# Mutations in a nanobody against Kordia phosphoribosylglycinamide formyltransferase

The target was phosphoribosylglycinamide formyltransferase from Kordia: MKKIMFLVSGNGGTLKFIVEASKLLNTPFEVVAVIADRNCGASDYATQQHIATKIFDFKKDGWQQLSEELQQVQPDIVITTIHKIIPKLVLDLIPDNFINLHYSLLPAFKGFIGMKTVQEAKKKNVQLIGATAHYVNEHVDEGKIISQCVYAVDWNQEITMIYDVIFKNACITLYNALYIIANFETTSGHVEIQHNEKIMYHPPLRFNSQKFNTTFWSKIN

The starting nanobody, numbered sequentially along its chain, was: EVQLVESGGGLVQPGGSLRLSCAASGFDVLYQIIAWFRQAPGKEREGVSGIRPLTGREYYADSVKGRFTISSDNAKNTVYLQMNSLRPEDTAVYYCARVIRFSRGHPRASEADYWGKGTLVTVSS

Nothing was measured in a lab; all structures and effects were computed predictions.

## CDR3 near target Q71 and D76

The predicted verdict on S103F was improved binding over the starting design. In the binder's CDR3, S103 had only grazed target L93, whereas F103 rested against target Q71 and I94. The aromatic ring probably covered surface that serine was too small to reach. This variant became the best design so far.

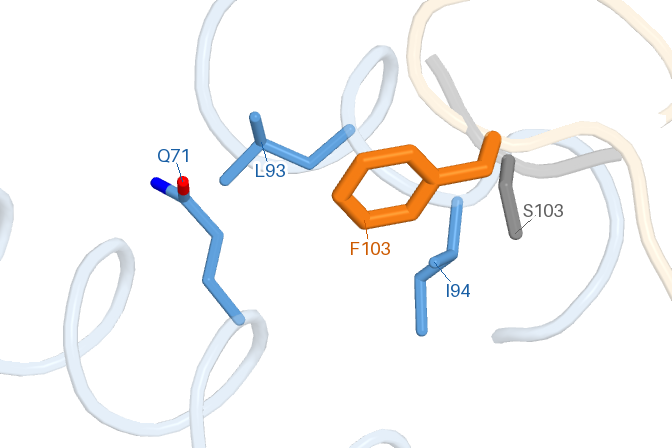
S103F beside target Q71, L93 and I94, with the old side chain in gray, the new one in orange and target residues in blue. In every panel, a dashed line is a polar contact in that particular model; the text follows the consensus of the predictions, so the two can differ.

The modelled interaction with the target was essentially unaffected when I100N was added. This CDR3 position exchanged packing against target D76 for a hydrogen bond to target K2, apparently an even trade. The mutation was not kept.

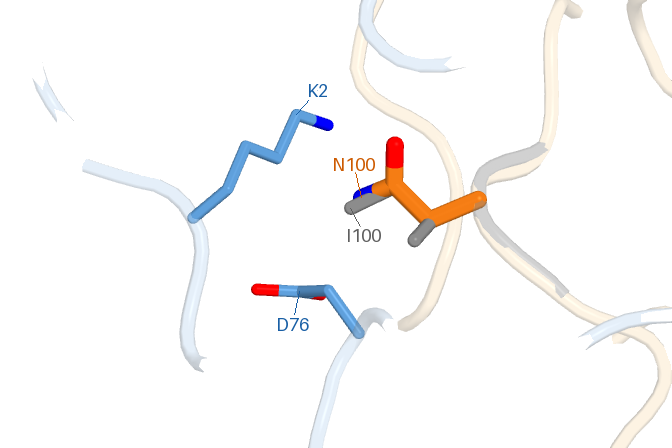
I100N with target K2 and D76.

## CDR1 and CDR2 at target I180 and D96

The Y31L change seemed to hurt predicted binding badly. In CDR1, Y31 had lain against I180 on a target helix. The variant could not be placed reliably on the target, so its contacts were unknown, although leucine may have been a poor substitute for the broad ring. Y31 was retained.

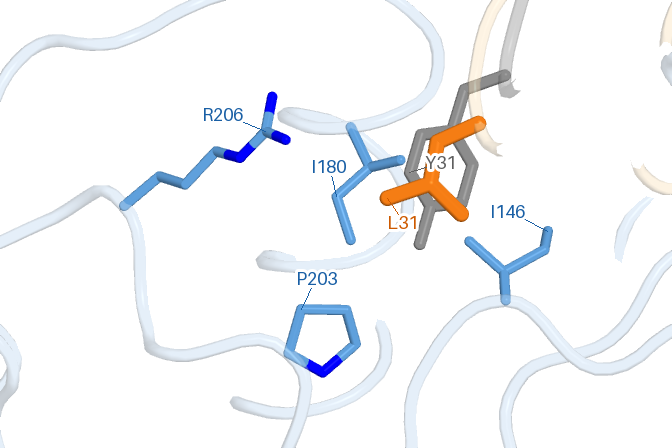
Y31L with target I146, I180, P203 and R206.

Variant R57K had far lower predicted affinity than the best design so far. In CDR2, R57 had lain along target P95 and D96 and formed a salt bridge with the latter. No dependable binding geometry emerged with lysine. Since the charge was conserved, arginine's reach or its flat guanidinium group probably mattered, and R57 stayed.

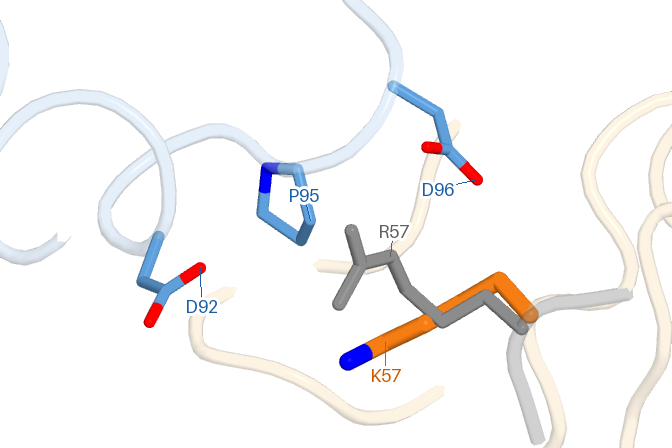
R57K with target D92, P95 and D96.

## CDR3 along the target's Q74–D76 loop

With R101K in place, the binder was predicted to bind much better. R101 had formed a salt bridge with target D76 and hydrogen bonds to the backbone of target Q74 and P75. K101 kept the bridge and the Q74 bond, and now nestled against target P75 and I94. Elsewhere, binder I100 gained a backbone hydrogen bond to target N97 and binder F103 reached target Q74, while binder R52 lost its salt bridge with target D96. The slimmer lysine may have let CDR3 settle more closely. R101K was carried forward with S103F.

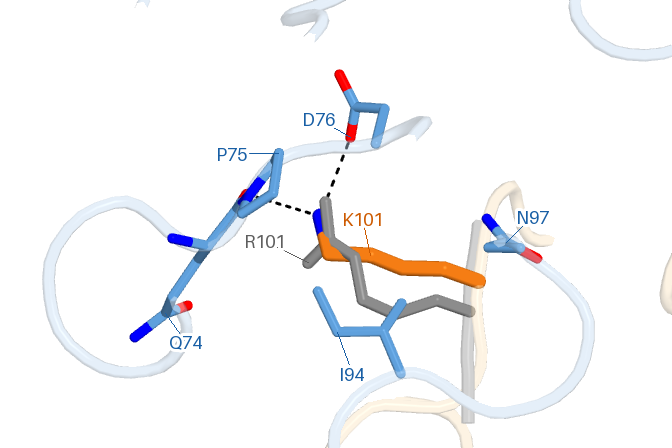
R101K with target Q74, P75, D76, I94 and N97.

The computed verdict on I100N in this new background was roughly unchanged binding. Asparagine again hydrogen-bonded to target K2, replacing isoleucine's packing against target D76 and I181 and its backbone bond to target N97. Binder K101 added contact with target Q74, but binder E111 approached the like-charged target D76. Gains and losses appeared to cancel, and I100 remained.

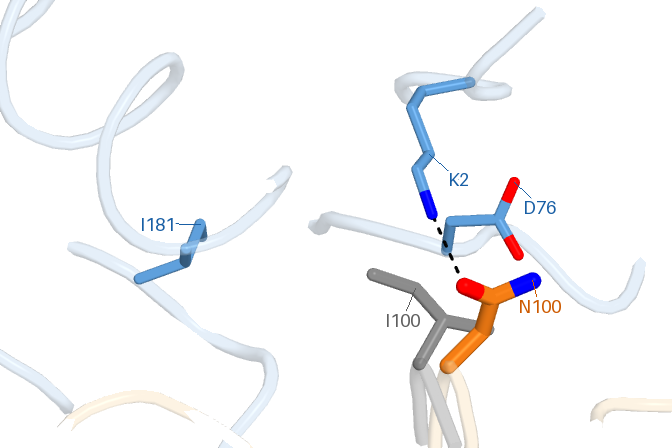
I100N with target K2, D76 and I181.

## CDR2 at target Y135

The predicted interaction between the target and the L54G variant suffered greatly. In CDR2, L54 had leaned on target Y135 and K144, whereas glycine only brushed K144. Nearby, binder R52 regained its salt bridge with target D96 but lost its hydrogen bond to that residue's backbone, along with its hydrogen bond and packing with Y135. Leucine therefore seemed both to supply contact and to help position R52. The mutation was discarded.

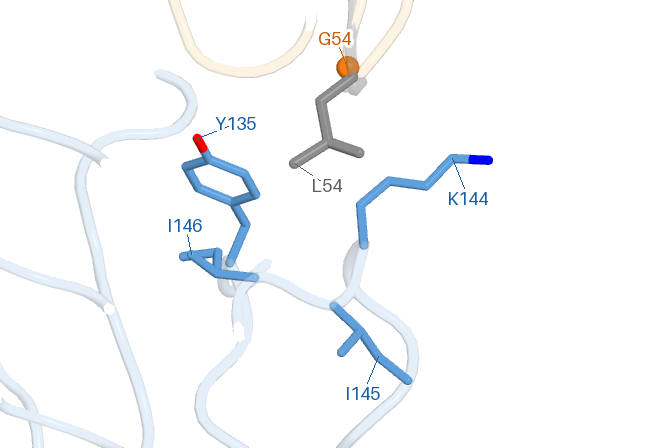
L54G with target Y135, K144, I145 and I146.

## CDR1 and CDR3 around target I181 and P95

The I100Y change seemed to hurt modelled binding. Tyrosine preserved the contact with target D76 and the backbone bond to target N97, but no longer met target I181. Binder R52 recovered its salt bridge with target D96. Because asparagine had also lost I181 without penalty, the ring's bulk was a likelier cause than the missing contact. I100 was kept.

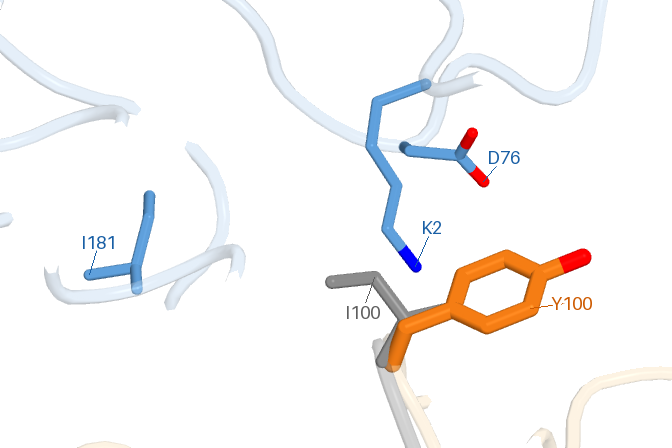
I100Y with target K2, D76 and I181.

Variant Q32I+F102M+F103V had lower predicted affinity than the best design so far and was dropped. In CDR1, I32 sat against target I181 and N183 but could not reproduce glutamine's hydrogen bond to the target I180 backbone. In CDR3, M102 and V103 made only glancing contacts, where F102 had covered target P95 and F103 had covered target Q71, Q74 and I94. Binder K101 and R108 also lost their hydrogen bonds to target Q74. The decline could not be assigned to any one mutation.

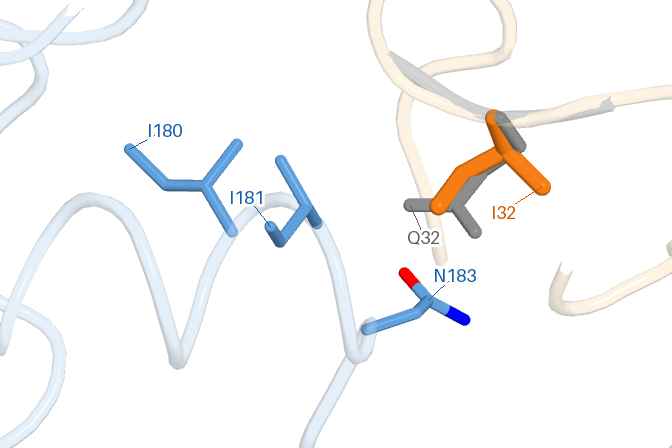
Q32I with target I180, I181 and N183.

With Q32A+I100D+F102N in place, the binder was expected to bind far worse. A32 lacked the bond to the target I180 backbone, D100 turned to target K2 with a salt bridge and a backbone hydrogen bond, and N102 left target P95 to bond with target N97. The binder shifted on the target, and its R52 lost packing with target Y135 and hydrogen bonds to N97 and the target D96 backbone. The new polar contacts apparently did not repay this combined disruption, and none of the mutations was kept.

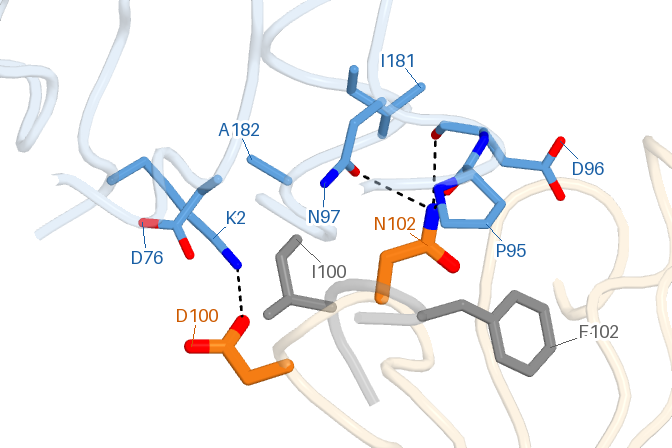
I100D+F102N with target K2, D76, P95, N97 and I181.

The predicted verdict on G26L+R98K+F102I was improved binding. In CDR1, G26 had skimmed target E185, and L26 made no lasting contact. In CDR3, K98 gave up arginine's packing against target N183, and I102 only brushed target L93, I94 and P95. Elsewhere, binder Y59 gained contact with target P95 and binder K101 with target Q74, although binder I100 lost its bond to target N97 and binder E111 neared target D76. These contacts did not clearly explain the gain. All three mutations were carried forward, with their individual contributions unresolved.

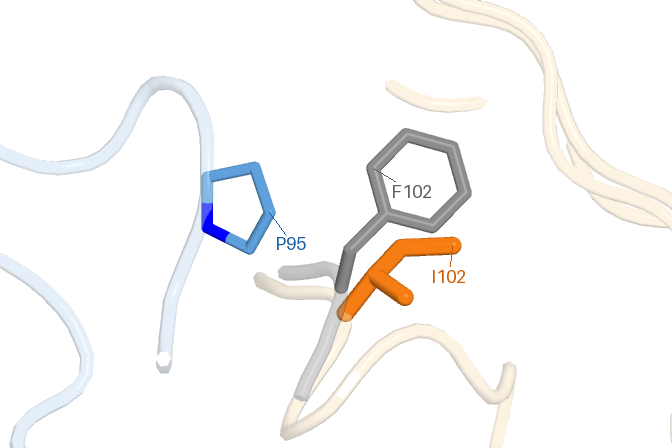
F102I with target P95.

## CDR3 at target K2 and CDR2 at target P95

The modelled interaction between the target and the D113K variant suffered. In CDR3, D113 had formed a salt bridge with target K2, and lysine instead put two positive charges together. Binder I100 also lost contact with K2, while binder K98 gained contact with target N183. Replacing attraction with repulsion was the likely cost, and D113 stayed.

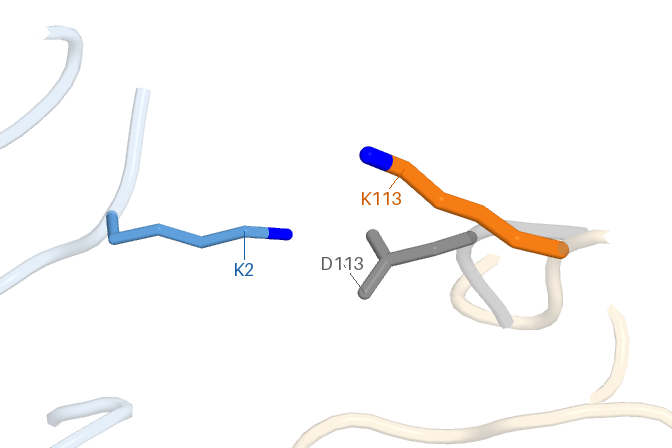
D113K with target K2.

The Y59N change seemed to do little to predicted binding. In CDR2, Y59 had rested on target P95, whereas asparagine found no stable partner, suggesting that this ring contact contributed little. The best design so far kept Y59.

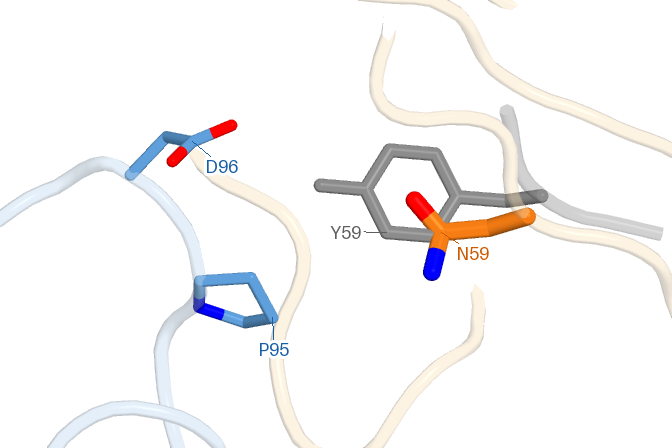
Y59N with target P95 and D96.

## CDR1 at target I180 and CDR2 at target K144

Variant Q32S had lower computed affinity than the best design so far. Serine was probably too short to reach the target I180 backbone as glutamine had, and it made no persistent contact. Binder K98 gained packing against target N183 and binder I100 a backbone bond to target N97, but these evidently did not compensate. Q32 was retained.

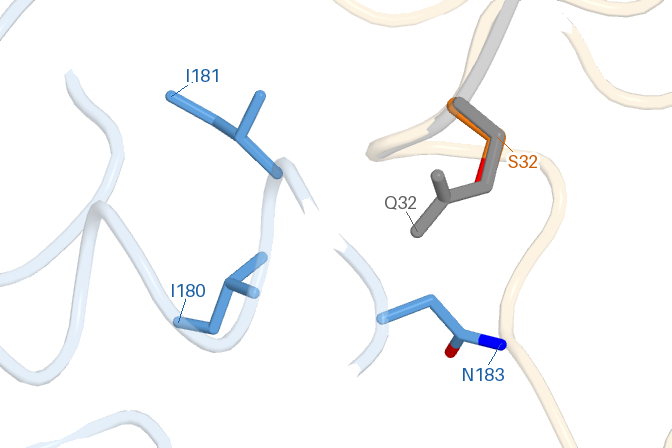
Q32S with target I180, I181 and N183.

With Q32T+L54Y+R108K in place, the binder was predicted to bind much worse. T32 lost the bond to the target I180 backbone, K108 in CDR3 lost arginine's hydrogen bond to target Q74, and binder Y31 parted from target P203. Y54 kept leucine's contacts with target Y135 and K144, and also touched target I145 and bonded to its backbone. The loss at position 32 resembled that in Q32S, but the three effects could not be separated. The variant was discarded.

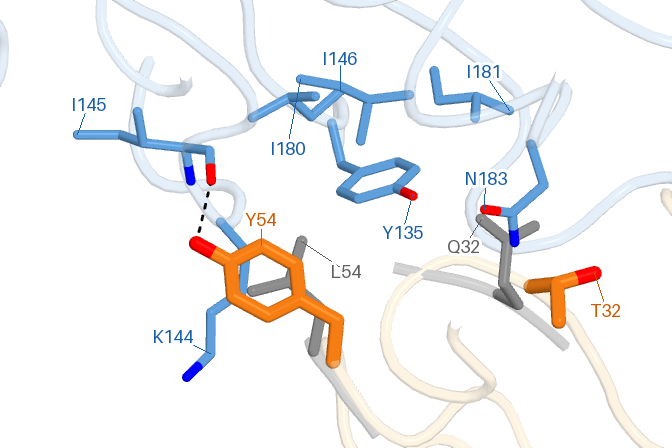
Q32T+L54Y with target Y135, K144, I145, I180 and N183.

## The whole interface

The best design overall carried G26L+R98K+R101K+F102I+S103F. Its interface was modelled with confidence, and it was predicted to bind far better than the starting nanobody.

Its sequence was: EVQLVESGGGLVQPGGSLRLSCAASLFDVLYQIIAWFRQAPGKEREGVSGIRPLTGREYYADSVKGRFTISSDNAKNTVYLQMNSLRPEDTAVYYCAKVIKIFRGHPRASEADYWGKGTLVTVSS

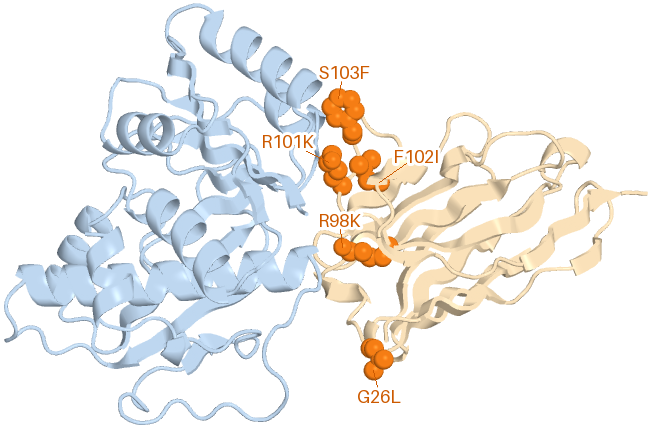
The final complex, with the target in pale blue, the binder in pale orange and side chains that differ from the start as orange spheres.

In the binder's CDR3, the predictions favored lysine at 101 against the target's Q74–D76 loop, phenylalanine at 103 over target Q71 and I94, and an acidic residue at 113 opposite target K2. In CDR2, they favored arginine at 57 beside target D96 and a packing side chain such as leucine at 54, next to the hydrogen bonds made by binder R52. In CDR1, they favored tyrosine at 31 against target I180 and glutamine at 32 to reach that residue's backbone.

Binder position 59 tolerated asparagine, as did position 100, while the mutations kept at 26, 98 and 102 were supported only as a group. The predictions disfavored leucine at 31, a short side chain at 32, glycine at 54, tyrosine at 100 and a positive charge at 113. They also argued against treating arginine and lysine as interchangeable, since the same swap was strongly favored at 101 and strongly disfavored at 57.